# Mutating a minibinder against a DUF952 protein

The surface covered by this binder, on a DUF952 domain-containing protein from Alphaproteobacteria, had three parts: an N-terminal loop, the polar and charged start of a helix, and two strands linked by a short helical turn, which offered both hydrophobic side chains and exposed backbone.

Target sequence: MIENTPEFVYRLASAEEWRQAQETGALPRRDIDVKDGYFHLSTREQALKTARLHFAGATDLVALEIPLAAIADKVKFELAPKRGEAFPHYHGDLLSSHVRKAIRLEPNGAAFSFGGDQ

The starting binder, 85 residues in four helices: NSERRYIRRFLEAMLERVEESPSPERIWNFGVALKQLAEENPEYARELRSLLRQIQRAYRRYRHNPAILRFELREIINYYIYLFQ

The predicted pose of the binder on its target:
């Protein structure tokens, strides 16, 4: 039995998406979320690689930190074979009130790091 | 046949994650992924659960030495990649 259940999961968003969600109360679904029927979330390390793979060069990227306990009843960790991992998929509406804090992802070449950890 | 190839490709990708970092988060995630993979592929569940137990033992033994942990996990996972050849 592995004991290190993640305390948090993350939603990558632009700063503008987060600003709008704070006004409306809800995070928007992207095309892939609509297609698949759930919000695509990440663990901490998964978020960094997802940012590198899909958001390279972005200067306004944030990781929205969400306590897993707040949404656990609708989260499923599902296999992503190309990544060799299971990813958290959230089957509810993702609300701004679910977000504990927004952490800037700082670009470093093609990679990213969490802001304030430098 | 096709299940074996799917499992082998999954394990190859998992090995890439080990080579990047054998972090506690990734070890936890491998546990979740391998349990789910065993559920989806009952013909190979015994082997996949054995792989998981070996990963967990290696982690408990070497969690404070990432270089050794990486080496041990590489050896364990490569054996199972060969097994699913």
């Amino acid at each position: 039995m592995i004991e290190n259940t993640p305390e948090f999961v993350y939603r990558l968003a632009s700063a503008e998406e987060w600003r709008q969600a704070q006004e409306t109360g809800a995070l928007p679904r992207r095309d892939i979320d609509v297609k698949d029927g759930y919000f695509h979330l990440s663990t901490r390390e998964q978020a960094l690689k997802t940012a590198r793979l899909h958001f390279a060069g972005a200067t306004d990227l944030v990781a929205l930190e969400i306590p897993l306990a707040a949404i656990a009843d609708k989260v499923k960790f599902e296999l992503a074979p190309k990544r060799g991992e299971a990813f958290p998929h959230y089957h509810g509406d993702l609300l701004s009130s679910h977000v504990r804090k927004a952490i800037r992802l700082e670009p470093n070449g093609a990679a990213f790091s969490f802001g304030g950890d430098q | 046949n096709s299940e074996r190839r799917y499992i082998r490709r999954f394990l190859e990708a998992m090995l890439e994650r080990v080579e990047e970092s054998p972090s506690p988060e990734r070890i936890w995630n491998f546990g979740v992924a391998l349990k789910q993979l065993a559920e989806e592929n009952p013909e190979y569940a015994r082997e996949l659960r054995s792989l998981l137990r070996q990963i967990q033992r290696a982690y408990r033994r070497y969690r404070h030495n990432p270089a050794i942990l990486r080496f041990e996990l590489r050896e364990i996972i490569n054996y199972y990649i060969y097994l699913f050849q």

Each round changed the parent sequence, meaning the best design up to that point, and mutations were carried forward only when the variant improved on it. All the structures and binding effects described here were computed, and none was measured. Every mutation was made in the binder.

Round 1. The predicted outcome of F10S, I27M, Q36G and L37M together was a large loss of binding. In helix 1, F10 had rested against the target's L79, P81, G84 and E85, whereas serine only grazed the first two. In helix 2, G36 gave up a contact with target L79, M37 kept one, and M27 reached target I2. With four simultaneous mutations, the loss could not be assigned to any one.

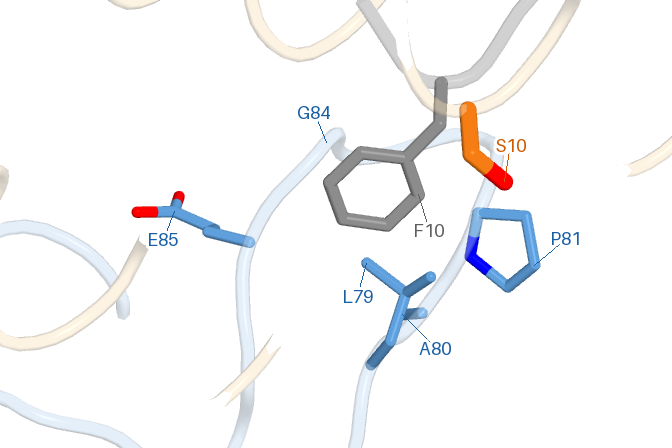
F10S, with the old side chain in gray, the new one in orange, and target residues L79, A80, P81, G84 and E85 in blue. Throughout, dashed lines are the polar contacts of just the one model drawn; only those that persist from model to model count as bonds in the text.

Round 2. On its own, F10S was predicted to weaken binding sharply. Serine again made only glancing contact with target L79 and P81, and a new contact between binder M14 and target G84 did not compensate. A small polar side chain probably could not cover this hydrophobic patch as the phenyl ring had.

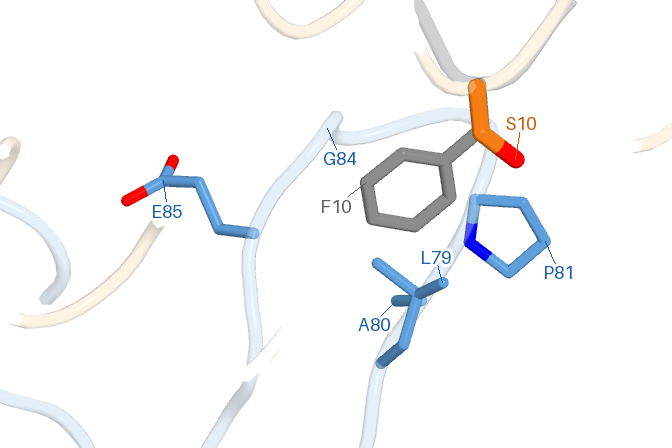
F10S beside target residues L79, A80, P81, G84 and E85.

Round 3. The W28F variant was expected to gain affinity, and it became the parent sequence. In helix 2, tryptophan had lain against target N4, T5, P6 and F77, with a hydrogen bond to T5. Phenylalanine lost that bond but kept those neighbours and added I2 and E3. The smaller ring may have fitted the N-terminal loop better, although contacts also shifted elsewhere, including a new hydrogen bond from binder S21 to target E45.

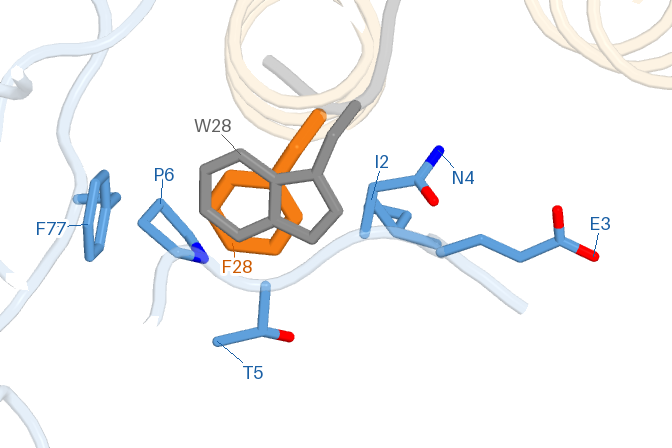
W28F with target residues I2 through P6 and F77.

Round 4. For F28M, computed affinity showed a steep decline from the parent sequence. Methionine kept target N4 and F77 and reached M1, but let go of I2, E3, T5 and P6. Binder E25 also lost its hydrogen bonds to the backbone of target R44 and E45. A flexible hydrophobic chain seemed a poor substitute for a flat, rigid ring.

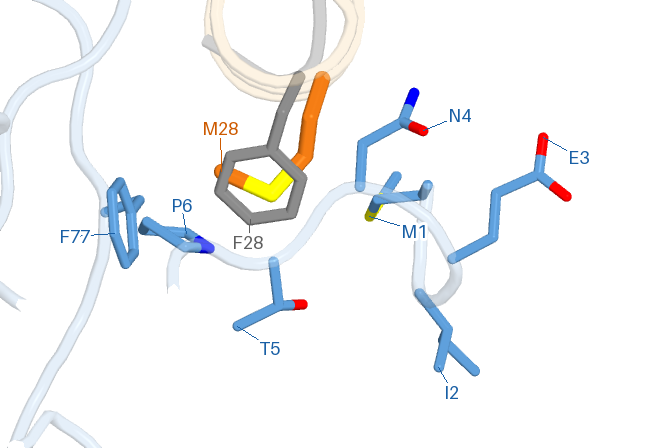
F28M with target residues M1 through P6 and F77.

Round 5. The set I27Q, V32P, A33V and R60I fell far short of the parent sequence in predicted binding. Binder V32 had touched target I2, F77 and A86, binder A33 had sat against target E85 and A86, and R60 in helix 3 had formed a salt bridge with target E3. The variant could not be placed reliably on the target, so its contacts were unknown. Proline, which lacks a backbone hydrogen-bond donor, may have disrupted helix 2, but it was not tested alone.

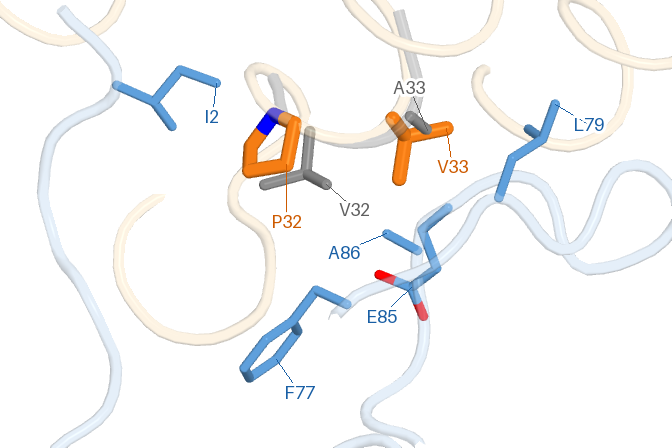
V32P and A33V, overlaid on the parent's pose, with target residues I2, F77, L79, E85 and A86.

Round 6. Modelled with the target, the variant carrying R26F, V32W, A33L and Q36W appeared a far weaker binder. These helix 2 mutations removed the arginine that formed salt bridges with target E45 and E85, and the glutamine that hydrogen-bonded to the backbone of target L79. They also enlarged two small interface residues. Lost polar contacts and crowding were both plausible causes, but no trustworthy arrangement of the complex emerged to distinguish them.

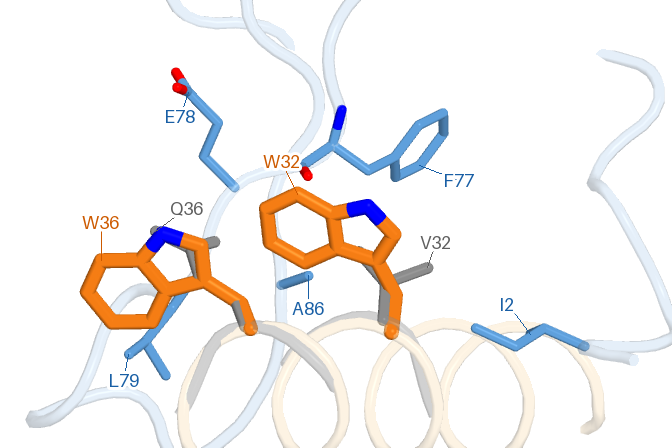
V32W and Q36W, overlaid on the parent's pose, with target residues I2, F77, E78, L79 and A86.

Round 7. The computed result of I27H was a large loss of binding. This helix 2 isoleucine had only brushed target N4, yet with histidine the binder's placement became uncertain. So slight a contact did not explain the result. Perhaps isoleucine supported the binder's own fold in a way that a polar ring could not.

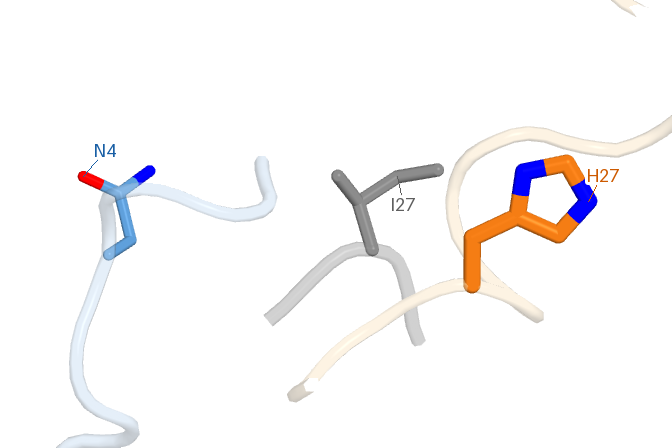
I27H near target residue N4.

Round 8. A33F was predicted to weaken binding greatly. Alanine in helix 2 had fitted against target E85 and A86, while phenylalanine met L79 instead. Helix 1 lost contacts too: binder Y6 left target P81, and binder M14 and R17 left target G84. The ring was probably too large for the space and displaced the neighbouring helix.

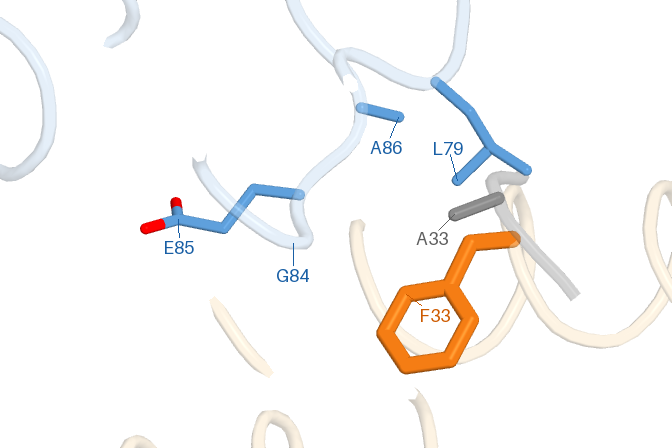
A33F with target residues L79, G84, E85 and A86.

Round 9. The N29M variant was expected to keep roughly the affinity of the parent sequence, and it was not carried forward. This helix 2 position lost its hydrogen bond to target T43 but gained packing against P6 and F77. Contacts with target E85 and A86 survived, including the main-chain hydrogen bond to A86. Added hydrophobic contact may have offset the polar contact lost.

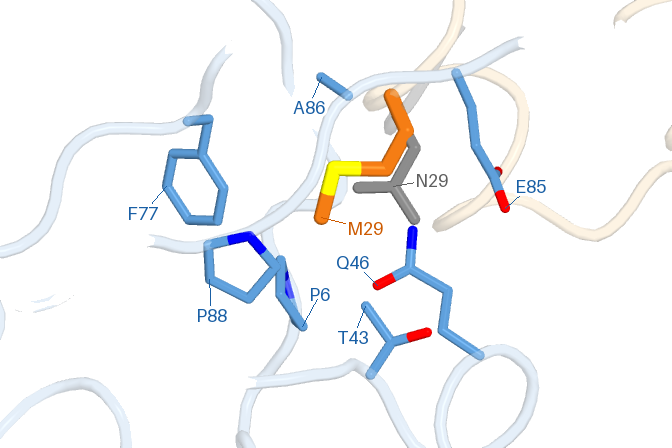
N29M among target residues including P6, T43, F77, E85 and A86.

Round 10. For F30I, computed affinity improved on the parent sequence, and the mutation was kept alongside W28F. Phenylalanine in helix 2 had pressed against target E85, whereas isoleucine only skimmed G84 and E85. Meanwhile, binder E25 gained packing against target T43, and binder R26 against target E85. The reduced direct contact did not itself explain the gain, but a smaller side chain may have let its neighbours settle better.

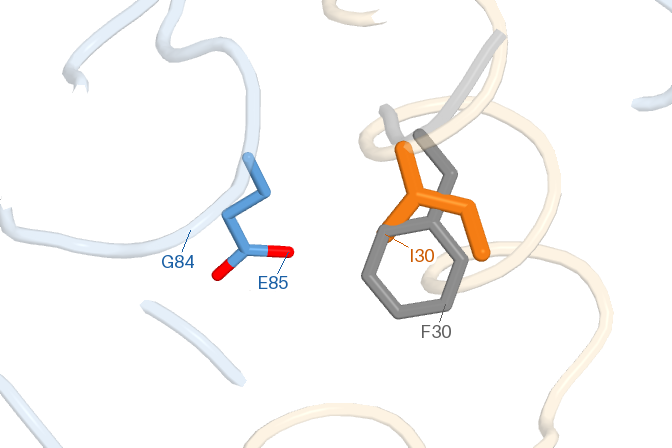
F30I beside target residues G84 and E85.

Round 11. F28L underperformed the parent sequence by a wide margin in predicted binding. Leucine held on to target I2 and T5 but lost N4, P6 and F77, and binder P24 and Y59 also parted from target N4. Together with the methionine result, this suggested that hydrophobicity alone was insufficient, and that spanning the loop and F77 took an aromatic ring.

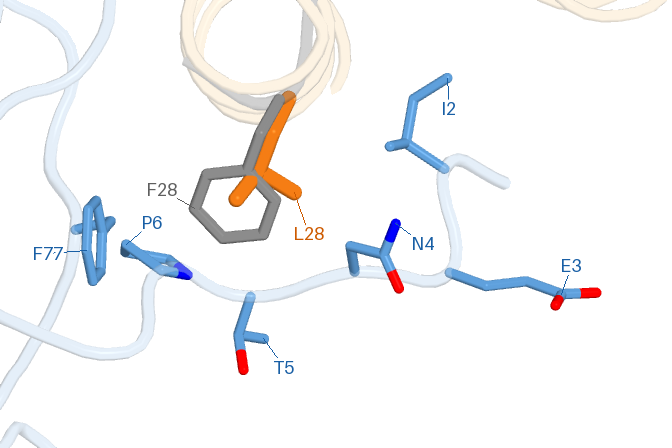
F28L with target residues I2 through P6 and F77.

Round 12. In the modelled complex, the N29H variant looked like a much weaker binder. Histidine kept a hydrogen bond to target T43 and added one to Q46. Nearby, however, binder S21 lost its hydrogen bond to target E45, and binder E25 and R26 lost packing against target R44 and E85, respectively. Since flexible methionine had been tolerated here, the rigid ring may have made its contacts at its neighbours' expense.

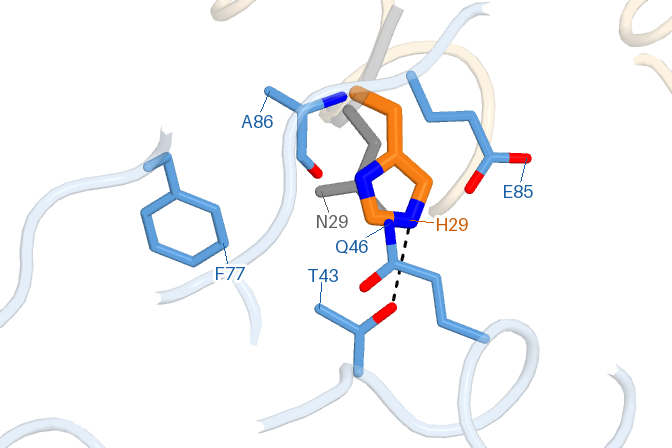
N29H with target residues T43, Q46, F77, E85 and A86.

Round 13. The predicted outcome of G31S was no real change in binding, so the parent sequence stood. Glycine in helix 2 had scarcely reached target I2, while serine sat against it, and binder Y59 gained a hydrogen bond to target N4. These additions along the N-terminal loop were apparently worth little.

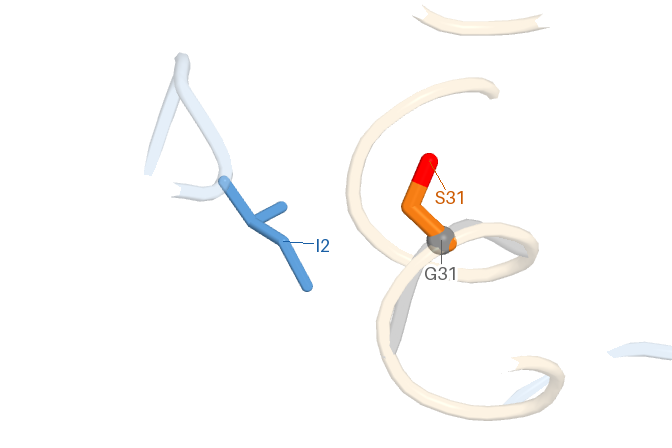
G31S beside target residue I2.

Round 14. S2P was predicted to leave binding about the same and was not kept. Neither residue, at the very start of helix 1, made lasting contact with the target. Proline is usually tolerated in the first turn of a helix, which may be why it cost so little here.

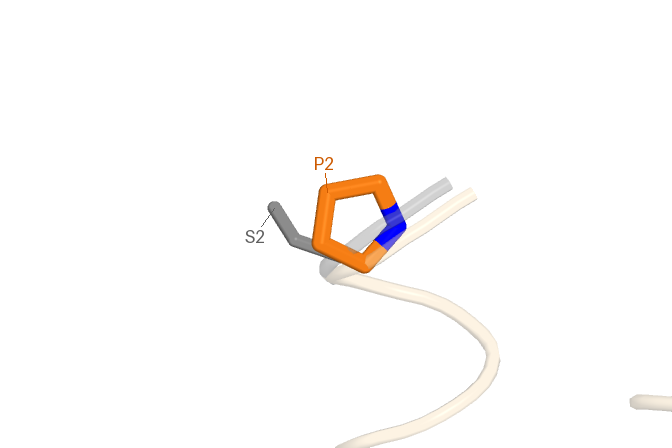
S2P, with no target residue close enough to be drawn.

Round 15. The R74E variant was expected to retain about the same affinity, leaving the parent sequence in place. Neither arginine nor glutamate at this helix 4 position engaged the target consistently, so the charge reversal probably lay too far from the interface to matter.

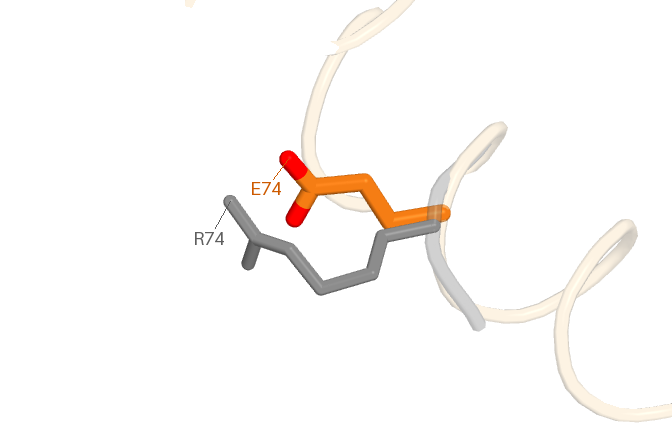
R74E, with no target residue near enough to appear.

Round 16. With Q36Y, computed affinity declined from that of the parent sequence. Glutamine in helix 2 had both touched target L79 and hydrogen-bonded to its backbone. Tyrosine lay against target E78 and L79 without that bond, and binder L37 lost its own contact with L79. This strand seemed better served by an amide that could pair with its backbone than by extra aromatic surface.

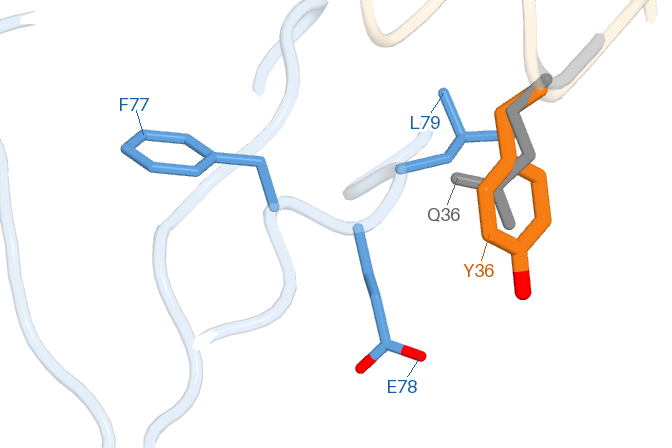
Q36Y with target residues F77, E78 and L79.

Round 17. R17W trailed far behind the parent sequence in predicted binding. In helix 1, arginine had sat near the similarly charged target K49. Tryptophan removed that pairing, touched target Q46 and K49, and kept the contacts with G84, E85 and the R83 backbone. Although binder R26 lost packing against target E85, the contacts did not account for so large a drop. Arginine's flexibility, or its charge near E85, may have mattered.

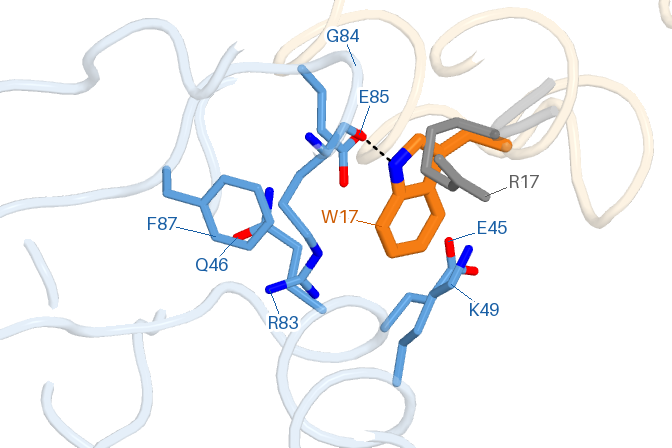
R17W among target residues including Q46, K49, R83, G84 and E85.

Round 18. Modelled with the target, the variant carrying P24G, G31S, F71R and Y82R appeared a stronger binder, and it became the parent sequence. In helix 2, G24 made less contact with target N4 than proline had, while S31 again met target I2. Positions 71 and 82 in helix 4 had no stable target contact before or after. Binder A33 gained target L79, and binder R60 traded its salt bridge with target E3 for packing. The contacts offered no clear explanation, and no single mutation could be credited, G31S alone having been neutral.

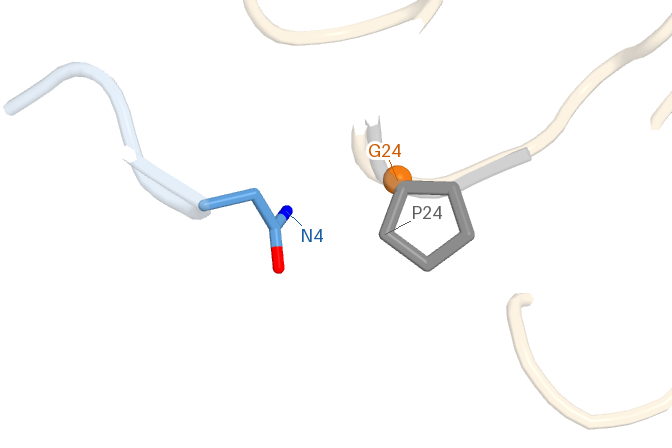
P24G near target residue N4.

The best design overall came from round 18 and carried P24G, W28F, F30I, G31S, F71R and Y82R. It was predicted to bind far better than the starting design, with a confidently modelled interface.

Final sequence: NSERRYIRRFLEAMLERVEESPSGERIFNISVALKQLAEENPEYARELRSLLRQIQRAYRRYRHNPAILRRELREIINYYIRLFQ

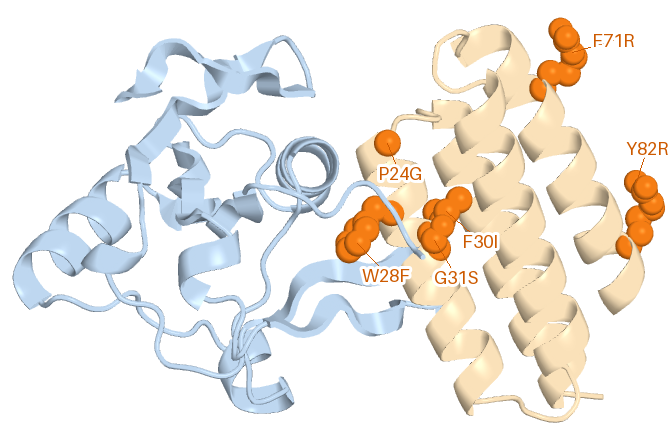
The final complex, with the target in pale blue, the binder in pale orange, and side chains that differ from the start as orange spheres.

For this target, the predictions favored an interface carried by binder helices 1 and 2, with an aromatic anchor on each. F10 covered the patch around target L79 and P81, and F28 spanned the target's N-terminal loop and F77. At position 28, phenylalanine did better than tryptophan and far better than methionine or leucine. Nearby, the models preferred less bulk, with isoleucine at 30 and alanine at 33 each beating phenylalanine.

Around those anchors, the favored designs kept polar side chains: Q36 for the backbone of target L79, R17 beside target R83 through E85, and N29 at target T43, where methionine was also tolerated. They also retained E25 against the start of the target's helix and R26 between target E45 and E85, though neither was tested alone. The predictions argued against serine at 10, histidine at 27 or 29, and large rings at 17, 33 or 36, even where a ring reached additional target residues.